Designing a minibinder against a DUF4437 domain-containing protein

The starting design was a helical minibinder of 90 residues that lay with its first two helices across the strands of its target, a DUF4437 domain-containing protein.

Target sequence: MDTILPTVSATFKVSCRAAYEGLTIANGWGDPAASAHSNYIKMAGGTASGVHTHTYSYYGVVIAGVVANEPPASKQDHPLAPGSYWYQKGGEQHVTKCISQTECIFFVTSKGPFDYLPVK

Starting binder: MKLAERLMRLIERYLMKRMEIFMNEDEDEESEKKFKEMMEFITKVLKLMIEIEKNGGDGEKKKKVKREMAKLMKKHGGVDVEEFLFLFER

Computed backbone of the complex, before any changes:
């Protein structure tokens, strides 16, 4: 799963730390502080975000690893293999997980500025 | 490697171009449907490219995937089909 990653790996030198450990973010296009944009997100295998929301909806596309994106009450993960996509409604609580042992990389596109709003 | 870089850039350009269109029409049920169709198209392209890269230098599998991609690009009628094929044929 490394053949698409060289470009993505080179862009990961510019990263921001989310509220939850294990997330590395690199900007693709657009300005995530101001407008519509895409980001690449990397998660170590076996890790998960906390429960959180975003102001704006997004689509995610899995490039490497196996991702799950679940409501906090979900009793099982629905695996998203490379080439899968998912939609996440803005304002809706969710947990994003890298359920493979290998690293996950996914491409996230949103119509509005990026934020990360943890839920306690 | 260079192919992977070109494909990622093409996908990004395609998304940007389509997102601009959706910003102009983004409150319609029809524009949401078009956005979903475009994301489905992009993921199909990504799956084919992952398959090529995953299988290494198998010439017959590459030719098969190239044919499937050409059919997909024709069916979709997406912008910059020639640019996409140009990157793939080099």
């Amino acid at each position: 799963m490394d053949t698409i990653l060289p470009t993505v790996s080179a862009t990961f030198k510019v990263s921001c730390r989310a509220a939850y450990e294990g997330l590395t973010i690199a900007n693709g296009w657009g300005d995530p502080a101001a407008s519509a944009h895409s980001n690449y997100i990397k998660m170590a295998g076996g890790t998960a975000s906390g429960v959180h929301t975003h102001t704006y909806s997004y689509y995610g596309v899995v490039i490497a690893g196996v991702v799950a994106n679940e409501p906090p009450a979900s009793k099982q993960d629905h695996p998203l293999a490379p080439g899968s996509y998912w939609y996440q409604k803005g304002g809706e609580q969710h947990v994003t997980k890298c359920i493979s042992q290998t690293e996950c990389i996914f491409f996230v596109t949103s119509k509005g500025p990026f934020d990360y709003l943890p839920v306690k | 490697m260079k192919l992977a870089e070109r494909l990622m850039r093409l996908i990004e350009r395609y998304l940007m171009k389509r997102m601009e269109i959706f910003m102009n029409e983004d409150e319609d049920e029809e524009s949401e449907k078009k956005f979903k169709e475009m994301m489905e198209f992009i993921t199909k392209v990504l799956k084919l490219m992952i398959e090529i890269e995953k299988n290494g230098g198998d010439g017959e599998k590459k030719k098969k995937v190239k044919r499937e991609m050409a059919k997909l690009m024709k069916k979709h009628g997406g912008v910059d089909v020639e640019e996409f094929l140009f990157l793939f044929e080099r």

Every structure and outcome here came from computation, and none was measured in an experiment.

On binder helix 1, M8, E12, L15, M16 and M19 covered a surface that included target Y40, F107, W29 and T109. On helix 2, binder F35 and M39 met target Y59, binder E40 hydrogen-bonded to target Y85, and the following turns rested on target V61, P82 and G83. Each new design was made from the best so far, the incumbent, and compared with it.

L46Q put a polar amide in place of a helix 2 leucine that rested on target V61. Predicted affinity went down, and the starting design remained the incumbent. The variant could not be placed reliably on the target, but glutamine probably suited this nonpolar spot poorly, since burying an amide without hydrogen-bond partners is costly.

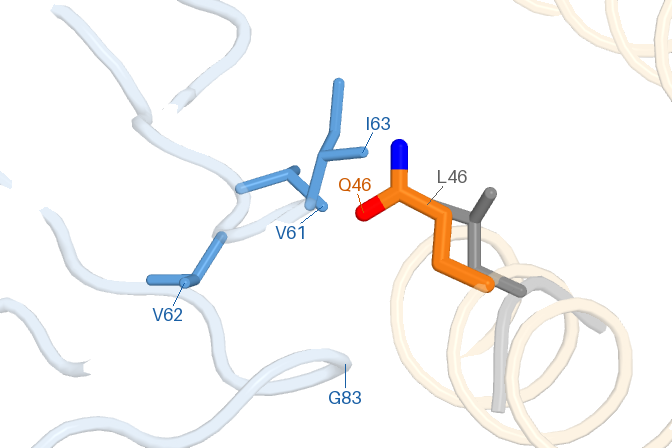
L46Q is overlaid on the earlier pose near target V61 and G83, with the old side chain gray, the new one orange and target residues blue. The close-ups each come from a single predicted structure, whose polar contacts are dashed; only those that persist from model to model count as bonds in the text.

L46I exchanged the same leucine, beside target V61, for its isomer. The computed outcome was an improvement in binding, and this design became the incumbent. The isoleucine lay against target G83 instead. It is similarly hydrophobic but branches nearer the backbone, a shape that may have fitted better over a glycine, where no side chain stands in the way.

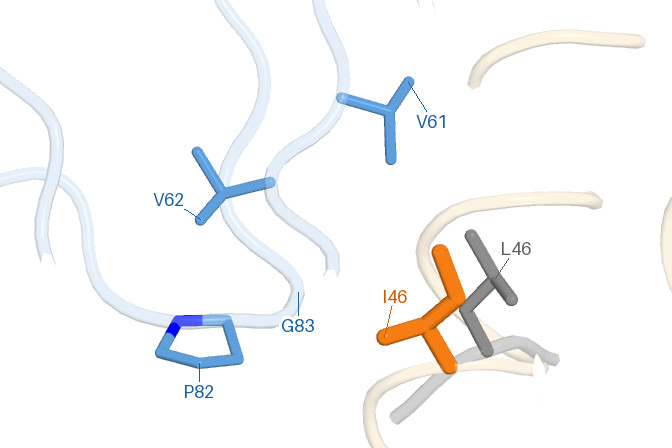
L46I is shown with target V61, V62, P82 and G83.

I46S replaced that isoleucine, which touched target G83, with a small polar residue. Following this mutation, the binder was predicted to hold the target far less tightly, so I46 stayed. No trustworthy binding arrangement emerged. Together with glutamine, serine suggested that this position needed a substantial nonpolar side chain.

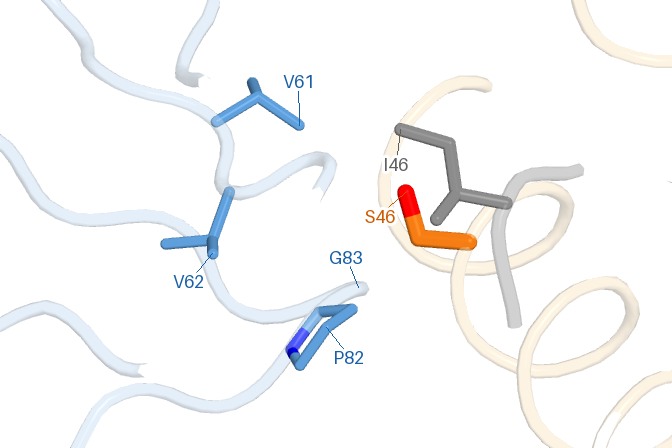
I46S is overlaid on the earlier pose near target V61, P82 and G83.

E20K reversed the charge of a helix 1 glutamate that only grazed target W29. The predicted binding outlook was neutral, and the incumbent stood. Lysine did settle against the tryptophan, but a contact made by such a flexible side chain may have been worth little.

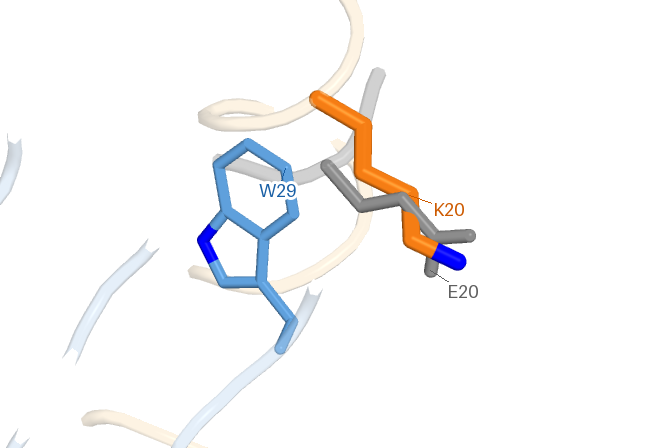
E20K is shown beside target W29.

M8R introduced a charge on helix 1 where methionine nestled among target V8, F12, Y40 and I63, with a backbone hydrogen bond to that tyrosine. Modelled affinity fell, and methionine was kept. The variant's placement was too uncertain to interpret. Most likely, this hydrophobic pocket could not compensate arginine for the water it would have to shed.

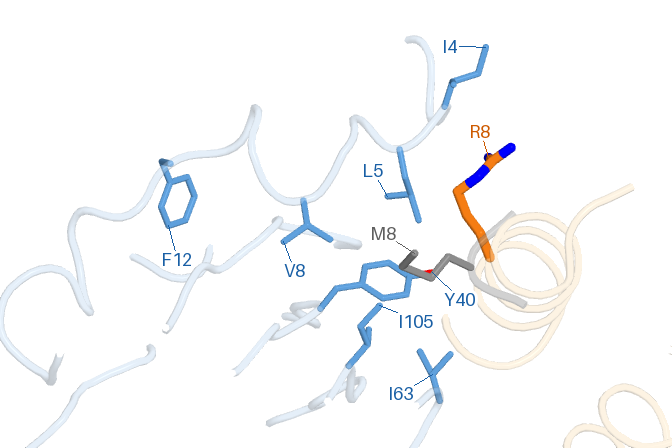
M8R is shown among target V8, F12, Y40, I63 and I105.

I11M changed a helix 1 isoleucine that touched target Y40, I63 and F107. The computed result was essentially no change in binding, so I11 remained. Methionine kept target I63 and F107 and reached V61 in place of Y40, apparently trading one hydrophobic contact for another of similar value.

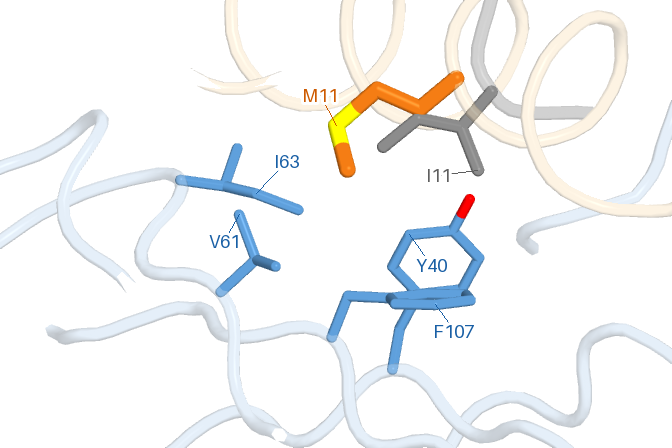
I11M is shown with target Y40, V61, I63 and F107.

E40R placed arginine on helix 2, where the incumbent's glutamate made only light contact with target Y85. With this mutation, the binder was expected to bind less tightly, and it was set aside. Arginine found no lasting partner, and binder M23 lost its contact with target A36. The longer, positive side chain was perhaps a poor substitute for one that could accept a hydrogen bond from the tyrosine.

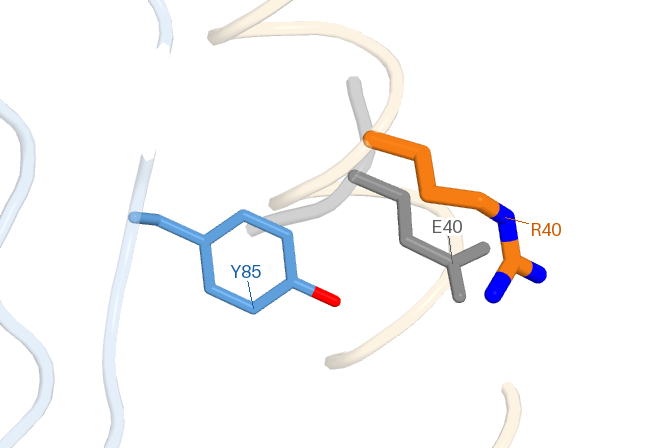
E40R is shown beside target Y85.

E40P substituted proline for the same glutamate at the edge of target Y85. The computed outlook for binding was strongly negative, and E40 stayed. No dependable pose was found. Proline lacks the backbone amide hydrogen that a helix relies on, so it probably distorted helix 2 within its binding stretch.

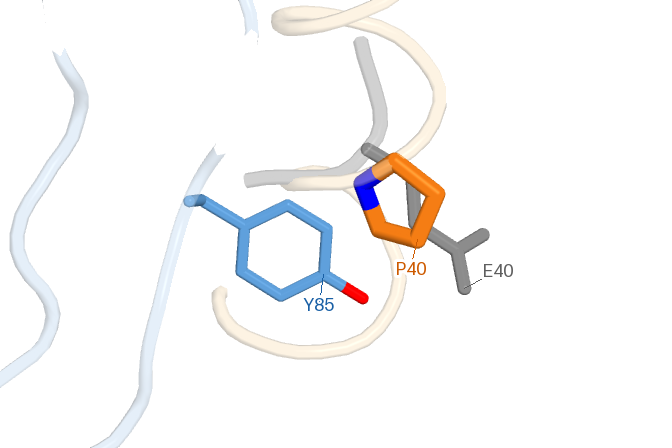
E40P is overlaid on the earlier pose beside target Y85.

E20R put arginine at the helix 1 glutamate that brushed target W29. Predicted affinity stayed about level, and the incumbent was retained. Like lysine, arginine lay against the tryptophan without benefit, suggesting that neither charge nor extra contact mattered much here.

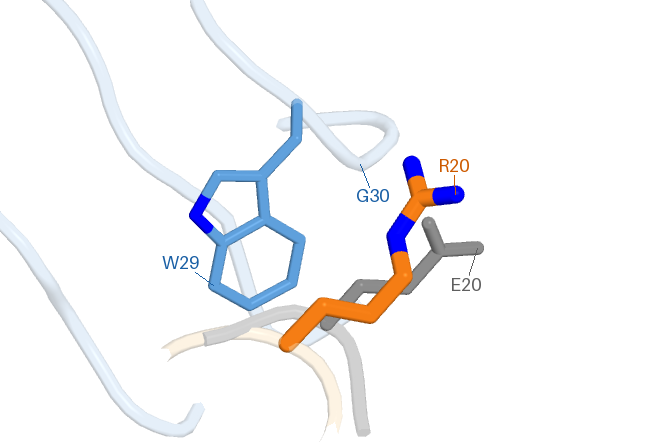
E20R is shown with target W29 and G30.

E12Q turned a helix 1 glutamate, which only skimmed target Y40 in the incumbent, into its neutral amide. The outcome was a large improvement in predicted binding, and the design became the incumbent, carrying E12Q/L46I. Glutamine fitted against target V8, G28 and Y40, hydrogen-bonding to the G28 backbone and to Y40. Nearby, binder E5 gained hydrogen bonds to the backbone of target V8 and S9, and binder R9 met target L5. Unlike charged glutamate, glutamine can donate a hydrogen bond from its side chain and is cheaper to bury, which plausibly let this part of the helix seat more closely.

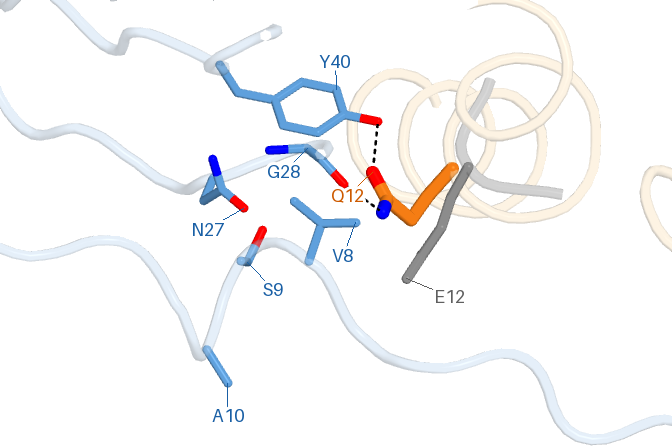
E12Q is shown with target V8, S9, N27, G28 and Y40.

L7I altered the branching of a helix 1 leucine that leaned on target I63. Following this mutation, the binder was predicted to bind more tightly, and L7I/E12Q/L46I became the incumbent. Isoleucine touched the same target residue, while binder M16 lost contact with target G28. These contacts did not explain the gain.

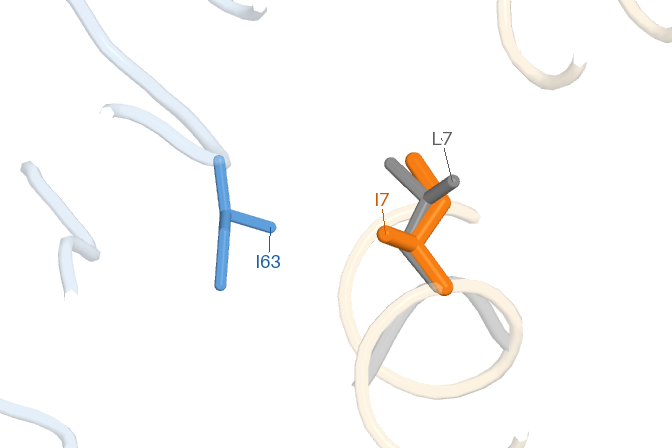
L7I is shown beside target I63.

S31E put an acidic side chain on helix 2, where serine scarcely reached target K111. The modelled binding outlook was much poorer, and serine was kept. Despite the lysine nearby, glutamate formed no stable contact with the target. Binder M16 came away from target S38, Y40 and F107, although binder M8 gained a backbone hydrogen bond to target Y40 and binder M39 reached target T109. The cost may therefore have come from a shift in packing across the interface.

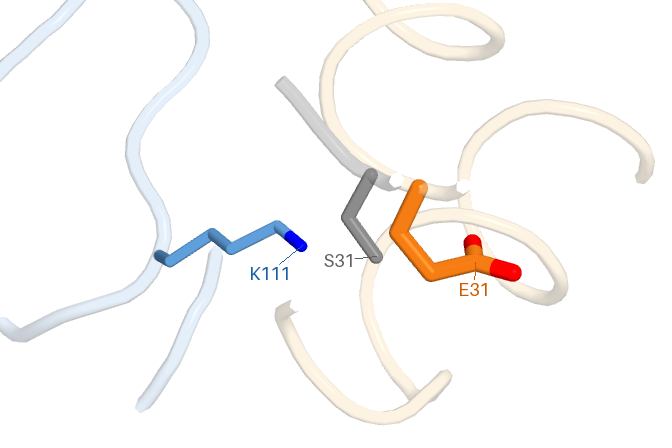
S31E is shown beside target K111.

E40K reversed the charge of the helix 2 glutamate, which in this incumbent both touched and hydrogen-bonded to target Y85. Computed affinity dropped, leaving the incumbent in place. Lysine still lay against the tyrosine, but without the hydrogen bond. Binder M23 and M39 lost target T109 and Y85, respectively, while binder K36 gained target Y59. As with arginine, the result pointed to a preference for a hydrogen-bond acceptor here.

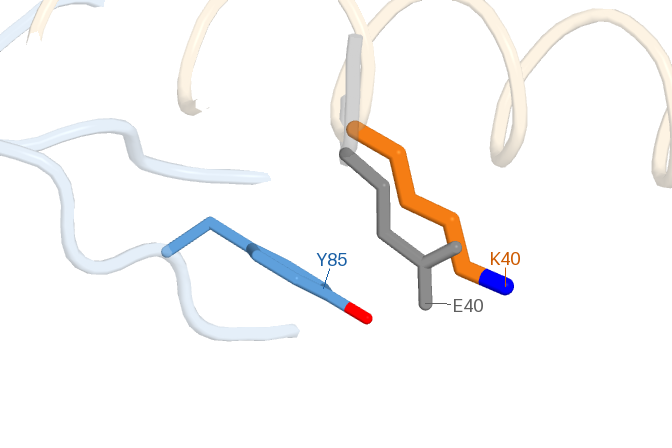
E40K is shown beside target Y85.

M16N shortened a helix 1 methionine that spanned target W29, S38, Y40 and F107. The predicted result was a decline in binding, and methionine stayed. Of those partners, asparagine kept only W29. Binder L15 picked up target W29 and F107, but binder M8, R9 and Q12 each lost some packing. A short polar group probably could not fill the space between the aromatic rings.

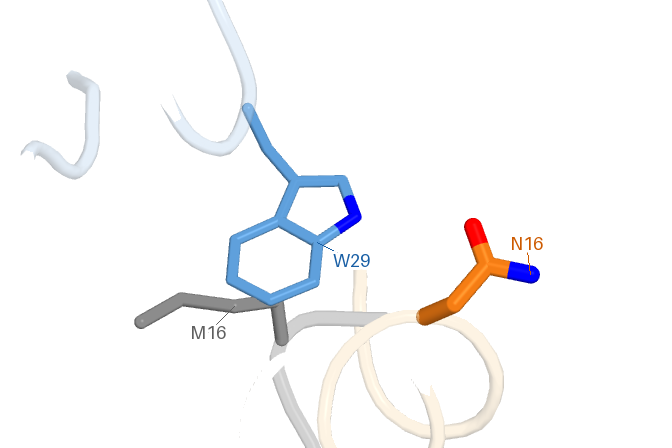
M16N is shown beside target W29, with the old binder overlaid on the new pose.

F35M removed a helix 2 aromatic ring that sat against target Y59, T109 and K111. After this mutation, the binder was expected to grip less tightly, so F35 was retained. Methionine reached only target Y59. Gains elsewhere, including a hydrogen bond from binder S31 to target K111, came with lost packing at binder M16, M23 and I42. The broad, rigid ring seemed to supply something that hydrophobicity alone did not.

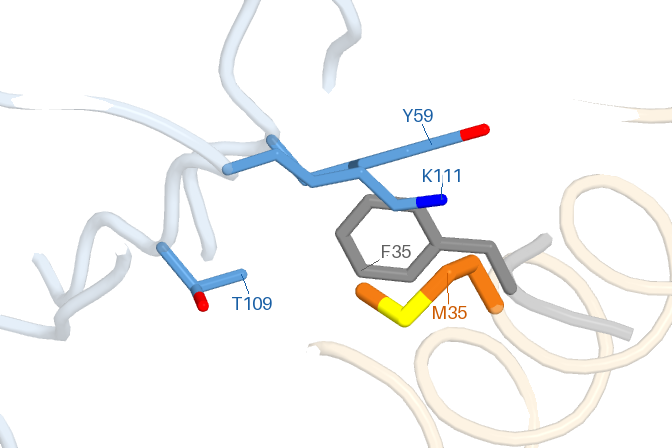
F35M is shown with target Y59, T109 and K111.

A4L enlarged a helix 1 alanine that lay just within reach of target I63, A64 and I105. The predicted outlook for binding was sharply negative, and alanine stayed. Leucine did contact target I63 and I105, and binder M39 gained target V61, but binder E5 lost its hydrogen bonds to target V8 and S9. The added bulk likely wedged the start of the helix away from those partners.

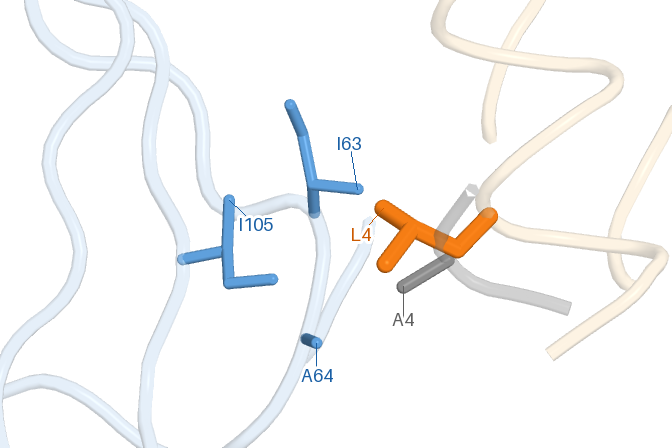
A4L is shown with target I63, A64 and I105.

R13K swapped one positive residue for another on helix 1, where arginine rested on target L5. Modelled affinity was roughly flat, and the incumbent held. Lysine made the same contact, presumably because either side chain could offer a hydrocarbon stem to the leucine.

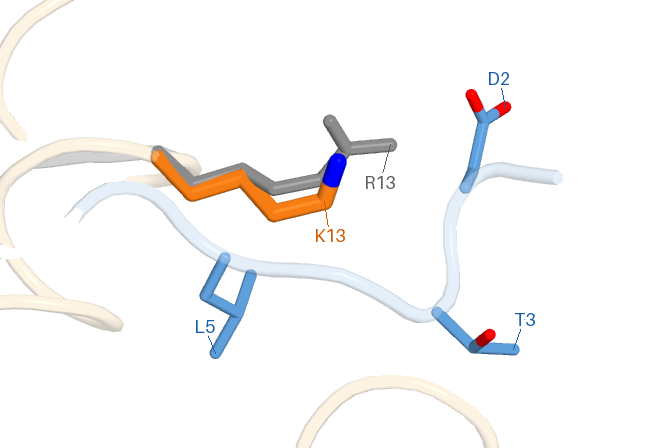
R13K is shown with target D2, T3 and L5.

E53K reversed the charge of a helix 2 glutamate that had no consistent target partner in the incumbent. The computed outcome was little change in binding, and the mutation was not carried forward. Lysine found no partner either, and binder T43 lost contact with target V61 at no evident cost. Position 53 probably lay too far out for its charge to matter.

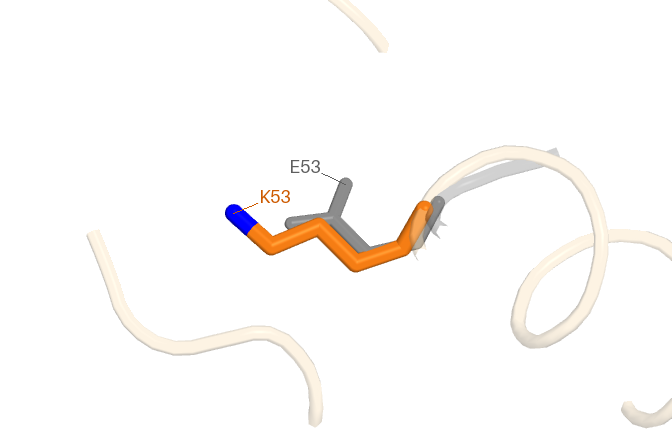
E53K is shown with no target residue close enough to draw.

The best design overall carried L7I/E12Q/L46I. It was predicted to bind far better than the starting design, and its interface was modelled with confidence.

Final binder: MKLAERIMRLIQRYLMKRMEIFMNEDEDEESEKKFKEMMEFITKVIKLMIEIEKNGGDGEKKKKVKREMAKLMKKHGGVDVEEFLFLFER

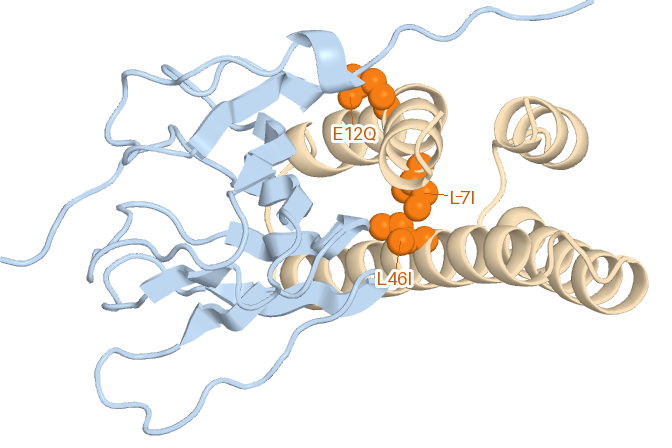
The final complex is shown with the target pale blue, the binder pale orange and the side chains of L7I/E12Q/L46I as orange spheres.

Taken together, the predictions favored a binder that covered this target's strands with hydrophobic side chains and added well-placed hydrogen bonds. On binder helix 1, that meant methionine at 8 for the pocket around target F12 and I63, and methionine at 16 across target W29, Y40 and F107. Isoleucine was preferred to leucine at binder position 7, while isoleucine or methionine served at 11. The largest gain came from neutral glutamine at binder position 12, bonded to target G28 and Y40. A small residue at binder position 4 appeared to let binder E5 reach the backbone of target V8 and S9.

On binder helix 2, the predictions favored an aromatic ring at 35 against target Y59, glutamate at 40 for target Y85, and isoleucine at 46 over target G83. Binder positions 13, 20 and 53 tolerated the substitutions tried. The changes to avoid in the binder, by these predictions, were polar or charged residues at 8, 16 and 46, extra bulk at 4, glutamate at 31, loss of the ring at 35, and a positive charge or proline at 40.